Mutations in a minibinder against a response regulatory domain

The target was a response regulatory domain-containing protein, whose sequence here may represent a single domain.

Target sequence: MTVLVVGVPDGEQLELLRSGIQRNPHFQVVSHAHDPAVALAHARVLLPDITVMSLPAGIDAIDSDPAALRVFRGVRGLDPPSGVVLRTAAAQVPRAVAGLAVEGAVHVVREGDFDALMRALRTIGLRRASCDPDEMP

The site comprised a helical stretch from target Ala41 to Leu46, together with neighbouring strands and loops bearing both nonpolar and charged side chains. The binder had 72 residues.

Starting binder: MRTYIVDGEEMEFNKKAIKKIVKLLKKNGIELSYSFLTSKEASKRPSMIINILRLLKNGGKLPGEDSKWKVQ

The two are predicted to dock like this:
Amino acid sequence: MTVLVVGVPDGEQLELLRSGIQRNPHFQVVSHAHDPAVALAHARVLLPDITVMSLPAGIDAIDSDPAALRVFRGVRGLDPPSGVVLRTAAAQVPRAVAGLAVEGAVHVVREGDFDALMRALRTIGLRRASCDPDEMP
Amino acid sequence: MRTYIVDGEEMEFNKKAIKKIVKLLKKNGIELSYSFLTSKEASKRPSMIINILRLLKNGGKLPGEDSKWKVQ
Repeated sequence: MTVLVVGVPDGEQLELLRSGIQRNPHFQVVSHAHDPAVALAHARVLLPDITVMSLPAGIDAIDSDPAALRVFRGVRGLDPPSGVVLRTAAAQVPRAVAGLAVEGAVHVVREGDFDALMRALRTIGLRRASCDPDEMP
Repeated sequence: MRTYIVDGEEMEFNKKAIKKIVKLLKKNGIELSYSFLTSKEASKRPSMIINILRLLKNGGKLPGEDSKWKVQ
């Protein structure tokens, strides 16, 4: 499973996220970007299976942030669509993505809840593997 | 050795091309390893390989935001 990371600046936080995801060898972070235009350019070339997006601080709904919404719509519009995990800094996981929710393809997790992130990645991976069982063990 | 049709041109996805691609992708902030690009995982993704080869053909410039990918 290939993963694009969006909205995490270069530095320690990005490296912790990358290494944490790649602890499971079925996932590989193939690129990262924090600029929406760059993220979409990378996504159009790489066609990632999953896009992990961080929402800016103080934003607890994707449709409150035009830049995040642009990335979300762009990666969901790929062929095949990228699954999405939205990372929020909010204390509770917002319901604000209900209008964007797609059956098992879009998940919202708290930024510090790494177990929830990995569960979301596995859930998306299992859905994609049901269409191509050679992609998952 | 694998070959692909990229915009009507046959292009080889061989060891020499992959080494150029790794350097090119890294310059654009894309960290794909030689081992990933030679893996069975990558071989299952012909659309990605074609896009990467197109990037190589176009001198390493990513498609702009205003490209055909932004229409809708």

All structures and binding outcomes were computational estimates, and none was measured. Each step introduced binder mutations into the best design so far and was judged against it.

1. E31P+L32A+I52A+L62A was predicted to destabilize the complex. Binder Pro31, lacking an amide hydrogen, lost the backbone hydrogen bond to target Val30. The alanines gave up most or all contact with target Val30, Ala41, Val45 and Leu46, and the pose shifted. Any of these losses could have contributed, and the starting design was retained.

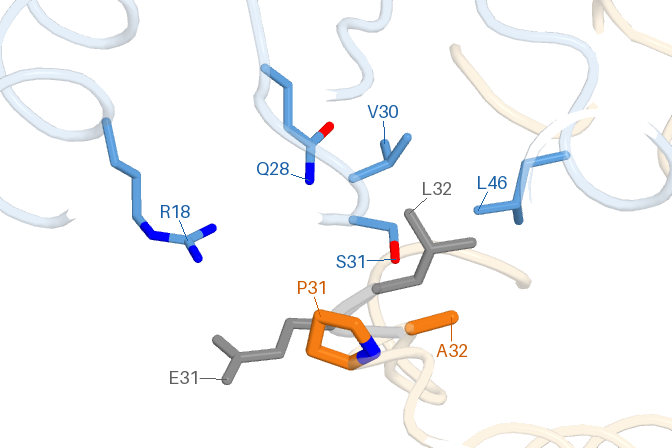
E31P and L32A near target Val30, Ser31 and Leu46, with old side chains gray, new ones orange and target residues blue. The close-ups each come from a single predicted structure, whose polar contacts are dashed; the discussion ignores those that don't recur across predictions.

2. E65P+W69F left predicted stability about the same and was not kept. Both binder loop positions only grazed the target before and after, which probably explained their tolerance.

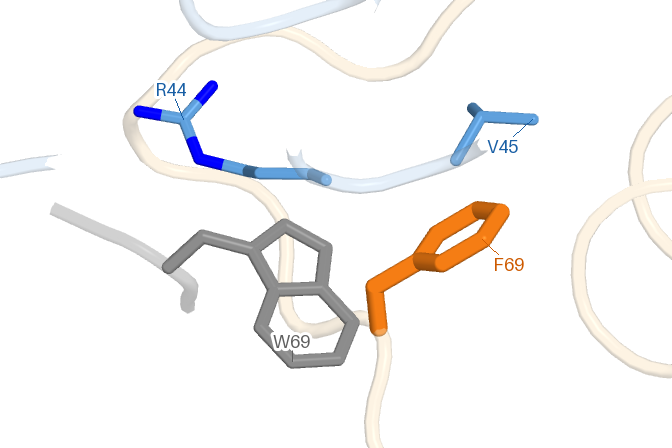
W69F near target Arg44 and Val45, with the old binder superposed on the new pose.

3. K16E+L32I was predicted to be roughly neutral and was set aside. Binder Ile32 packed against target Val30 and Leu46 as leucine had, and the charge reversal at position 16 involved no persistent target contact.

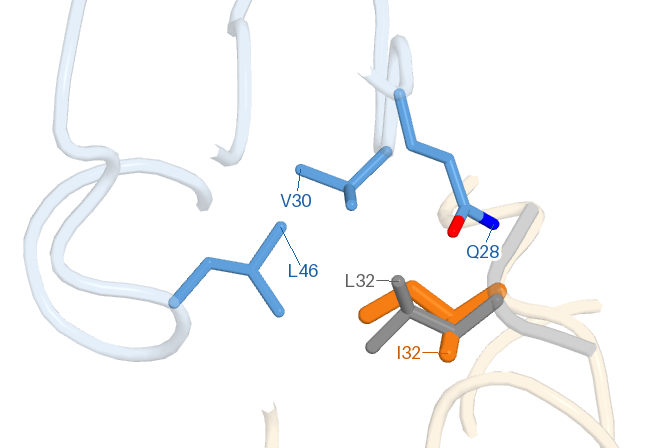
L32I beside target Gln28, Val30 and Leu46.

4. I30F+R45K+G64T was predicted to stabilize the complex and became the best design so far. Binder Phe30 reached target Val45 as well as His42 and Leu46, Lys45 preserved the salt bridge to target Asp49, and Thr64 remained peripheral. Binder Glu31 also gained a salt bridge to target Arg18 and packing on Val30 and Ser31. Broader contact around this loop may have helped, although no mutation was tested alone.

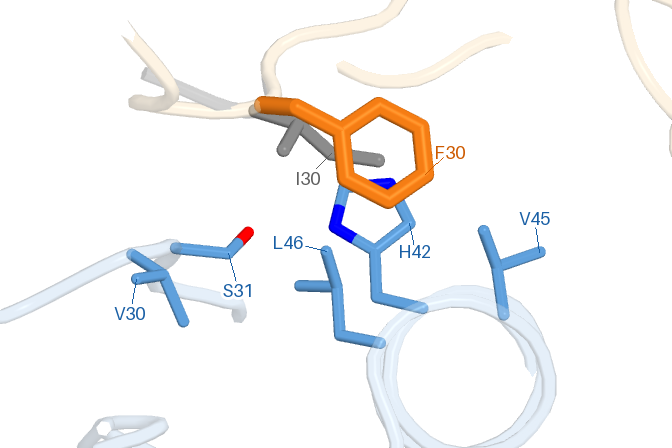
I30F among target Val30, His42, Val45 and Leu46.

5. F30M+K44R+N51D+D66E made little predicted difference and was not adopted. Binder Met30 kept phenylalanine's nonpolar contacts, and Arg44 formed a salt bridge with target Asp132. Binder Asp51 still packed on target Val45 but lost the hydrogen bonds to the Arg44 and Val45 backbone, while Glu66 lost a salt bridge to target Arg70. Gains and losses may have cancelled.

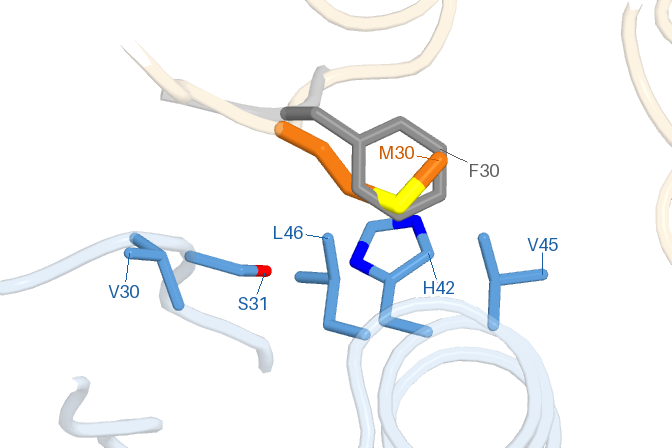
F30M among target Val30, His42, Val45 and Leu46.

6. F30R+E31A was predicted to destabilize the complex and was discarded. Binder Arg30 left the patch formed by target His42, Val45 and Leu46 to pair with Asp10. Binder Ala31 lost the salt bridge to target Arg18 and the backbone bond to Val30. The new ion pair apparently could not replace the packing and pairing of this loop.

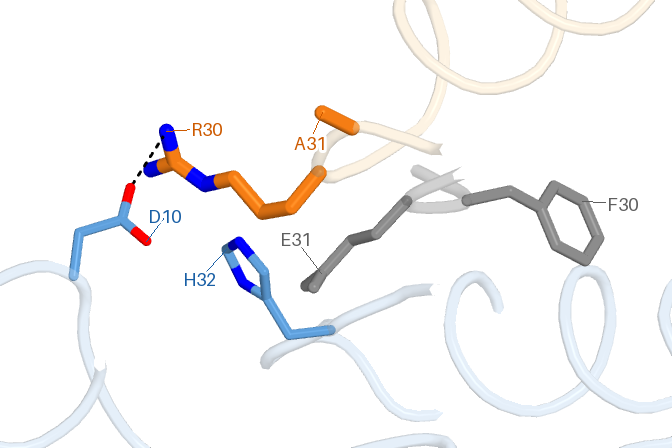
F30R and E31A with target Asp10 and His32, the old binder superposed on the new pose.

7. M48G+N51W+D66Y+V71N was predicted to destabilize the complex greatly and was dropped. No reliable binding arrangement emerged. Glycine removed the binder side chain that had rested on target Leu46 and could have loosened its helix, while tryptophan may have been too bulky for Asn51's place against the target backbone.

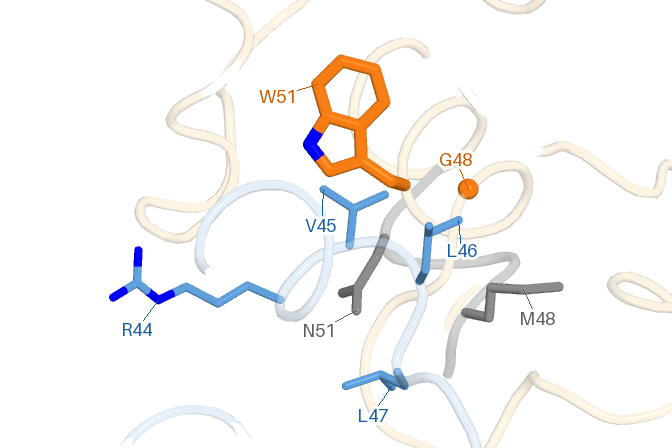
N51W and M48G near target Arg44 to Leu47, with the variant superposed on the earlier pose.

8. S35K+I52F was predicted to stabilize the complex and was carried forward. Binder Ile52 had only brushed target Val45, whereas the larger Phe52 packed on both Val45 and Leu46. Position 35 made no lasting target contact in either form, so better coverage of this hydrophobic pair was the likelier explanation.

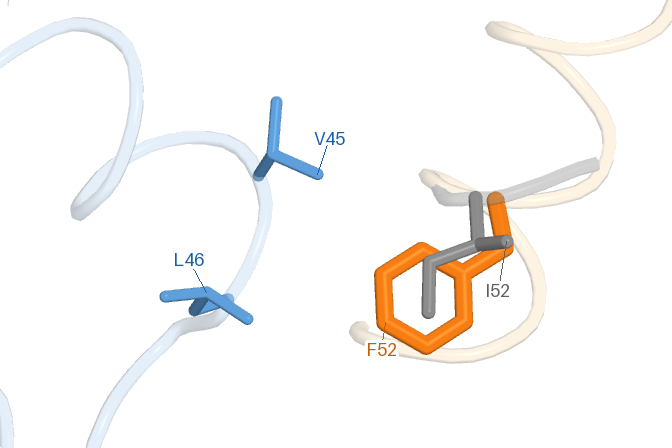
I52F beside target Val45 and Leu46.

9. V22L+F30I+S33D+F36Y was predicted to stabilize the complex, replacing the best design so far. Restored binder Ile30 covered target His42 and Leu46 but not Val45, Tyr36 kept the contact with target Thr2, and positions 22 and 33 stayed off the interface. Binder Leu55 and Leu62 now packed on target Val45, and Lys44 paired with target Asp132, although Met48 left target Leu46. The gain could not be assigned to one mutation.

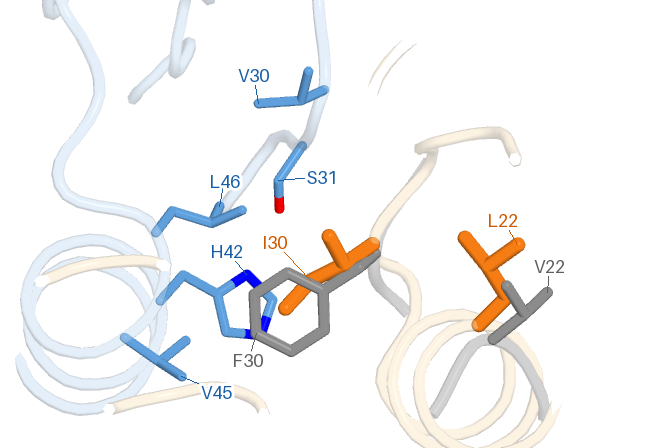
F30I and V22L, shown with target Val30, His42, Val45 and Leu46.

10. E31F+K40H left the complex about as stable in the prediction and was not retained. The binder lost its salt bridges from position 31 to target Arg18 and from position 40 to target Asp134, but Phe31 kept the backbone bond to target Val30. That bond therefore seemed more important than either ion pair.

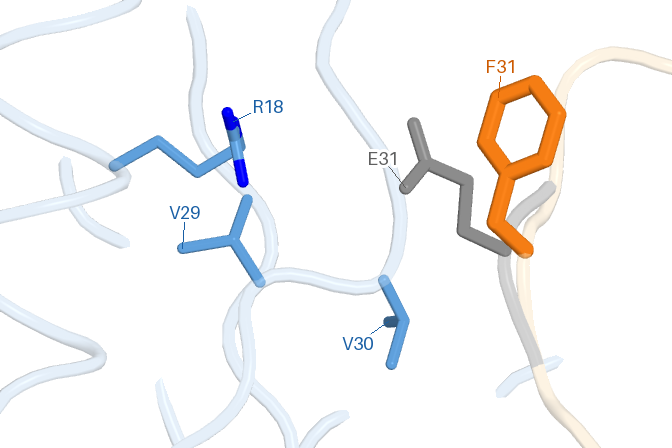
E31F near target Arg18, Val29 and Val30.

11. N51D+F52R was predicted to destabilize the complex severely and was rejected. The binder could not be placed with confidence. Because N51D had been tolerated in step 5, albeit with other mutations, suspicion fell mainly on binder Arg52, which put a charge where phenylalanine had covered target Val45 and Leu46.

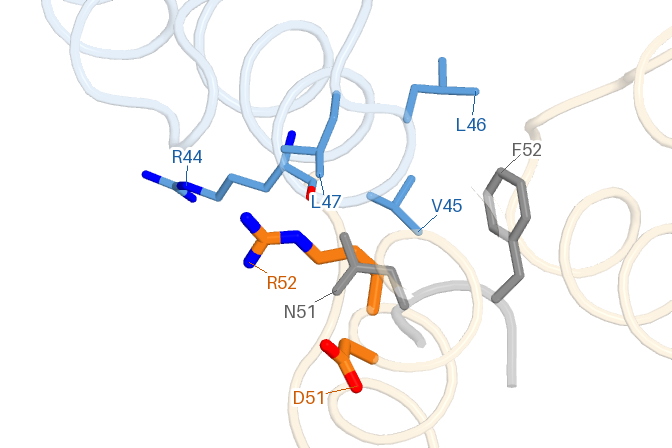
F52R and N51D near target Arg44 to Leu47, with the variant superposed on the earlier pose.

12. Y36L+K40R+E41P brought a large predicted destabilization and was not kept. Binder Leu36 contacted target Gln28 instead of Thr2, Arg40 failed to pair with target Asp134, and Pro41 lost the hydrogen bond to the target Met1 backbone. Proline may also have distorted its helix. Farther away, binder Glu31 and Leu55 lost contacts too.

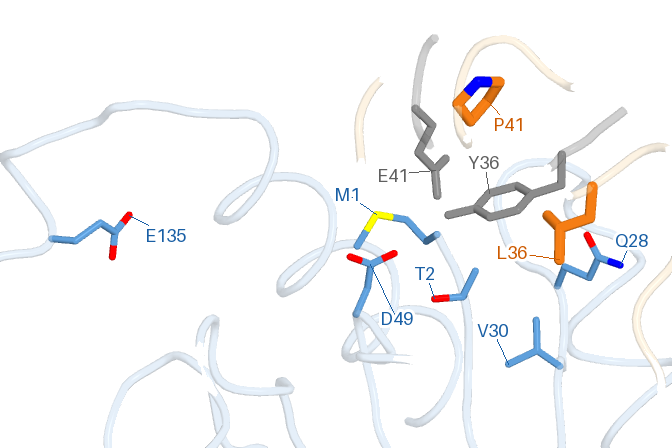
E41P and Y36L near target Met1, Thr2, Gln28 and Asp49.

13. K16E+F52L+W69F was predicted to have little net effect and was set aside. Binder Leu52 only skimmed target Val45, and Phe69, Leu55 and Leu62 no longer packed on it. Binder Met48 regained target Leu46 and Glu65 packed on target Arg44, perhaps compensating. Phenylalanine at position 52 thus appeared replaceable in this setting.

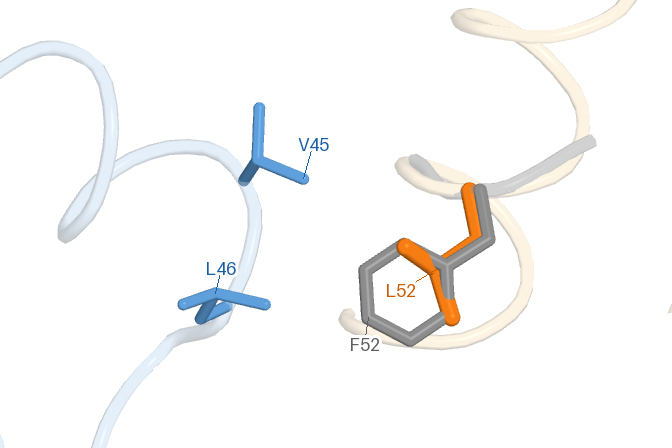
F52L beside target Val45 and Leu46.

14. G29E+L32F was predicted to destabilize the complex and was discarded. Binder Phe32 added packing on target Leu46, but Glu31 stopped packing on target Val30, and Glu29 scarcely met the target. The contacts did not clearly explain the result, though replacing a flexible glycine might have strained the loop.

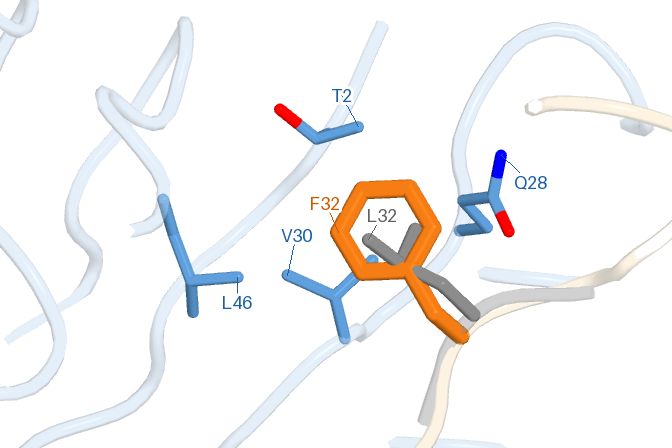
L32F near target Thr2, Gln28, Val30 and Leu46.

15. E41K+E65I was predicted to destabilize the complex sharply and was dropped. Binder Glu41 had lain near the like-charged target Asp49, yet lysine formed no salt bridge there and lost the hydrogen bond to target Met1. Binder Ile65 packed on target Ala37, Leu40 and Arg70, evidently without rescuing the design.

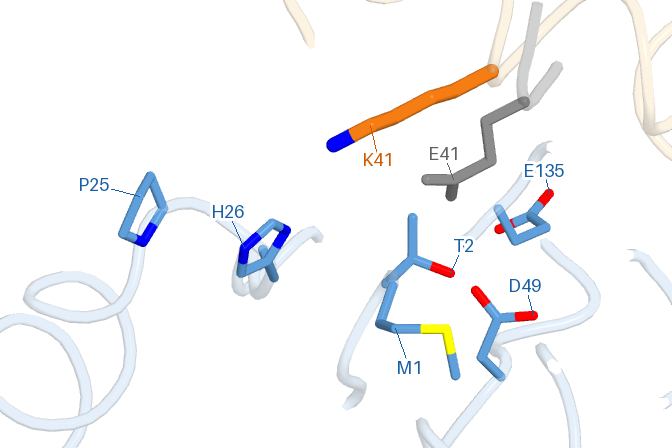
E41K with target Met1, Pro25, His26 and Asp49.

16. E41D+K45R+N51L caused a large predicted destabilization and was rejected. No dependable pose was found. Binder Arg45 had paired with target Asp49 in the starting design, making the other mutations likelier causes. The shorter Asp41 might not have reached target Met1, and Leu51 had no polar side chain to offer the target backbone.

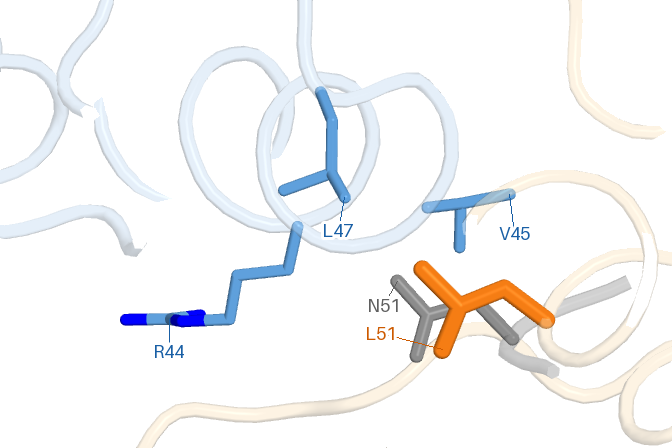
N51L near target Arg44, Val45 and Leu47.

17. K44V+N51A+L55F was predicted to destabilize the complex strongly and was not adopted. The binder's placement was uncertain. Binder Val44 could not reproduce the salt bridges to target Asp132 and Asp134, Ala51 lacked asparagine's hydrogen-bonding group, and Phe55 may have crowded target Val45. Their separate effects remained unresolved.

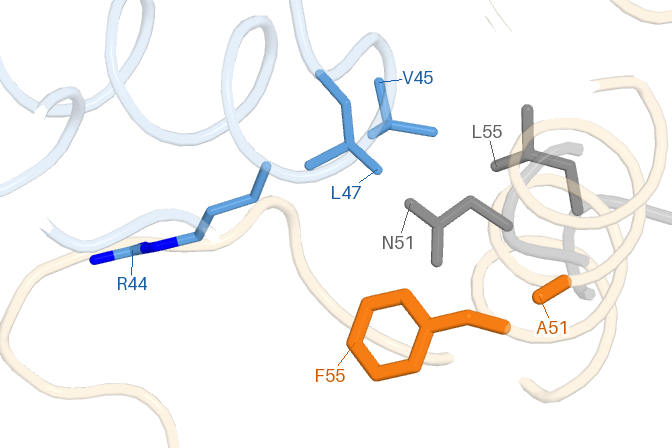
N51A and L55F near target Arg44, Val45 and Leu47, with the variant superposed on the earlier pose.

18. E41R+F52A+E65I was predicted to destabilize the complex greatly and was discarded. Binder Arg41 made only glancing contact with target Met1, Ala52 no longer reached target Val45 or Leu46, and Glu31 lost its bonds to target Arg18 and Val30. A new backbone bond from binder Ile65 to target Arg44 apparently could not offset these losses.

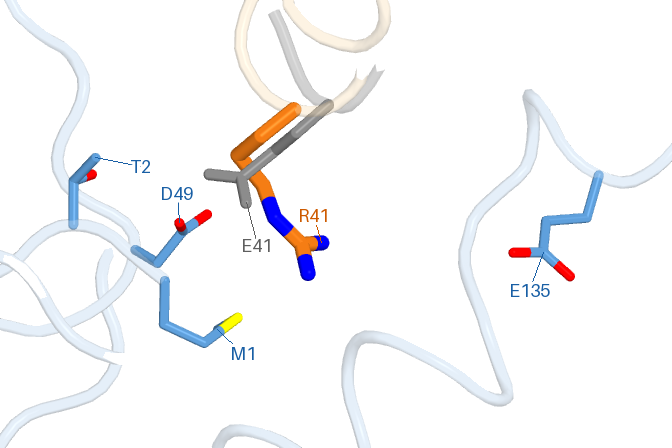
E41R near target Met1, Thr2, Asp49 and Glu135.

The best design overall came from step 9. It differed from the start by V22L+S33D+S35K+F36Y+R45K+I52F+G64T and was predicted to form a far more stable complex, with a confidently modelled interface.

Final binder: MRTYIVDGEEMEFNKKAIKKILKLLKKNGIELDYKYLTSKEASKKPSMIINFLRLLKNGGKLPTEDSKWKVQ

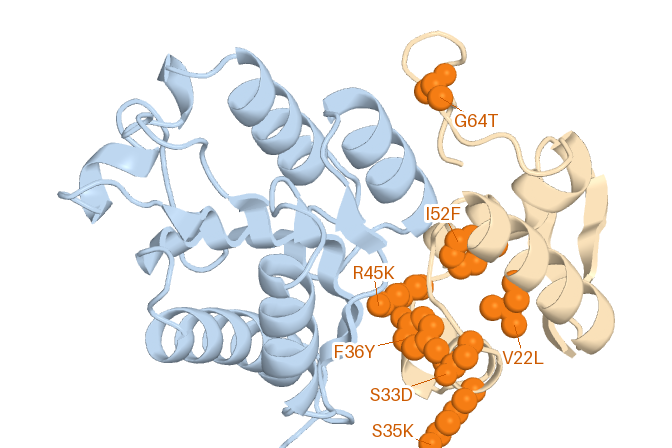
The final complex, with the target pale blue, the binder pale orange and side chains differing from the start as orange spheres.

The predictions favored nonpolar coverage of target His42, Val45 and Leu46. Binder position 30 accepted isoleucine, phenylalanine or methionine, and position 52 suited phenylalanine or leucine, supported by Leu55, Leu62 and Trp69. Arginine at 30 or 52, and alanine at 52, appeared only in poorer designs. Beside target Val30, the predictions favored an intact backbone bond from binder position 31 and leucine or isoleucine at 32.

Among polar binder positions, the predictions favored Asn51 against the target Arg44 and Val45 backbone, Glu41 against target Met1, and basic residues at 44 and 45 facing target Asp132 and Asp49. Aspartate was tolerated once at 51, whereas tryptophan, leucine or alanine there accompanied large predicted losses. So did every replacement of Glu41, despite its nearness to target Asp49. These substitutions seemed best avoided, although each was tested only alongside others.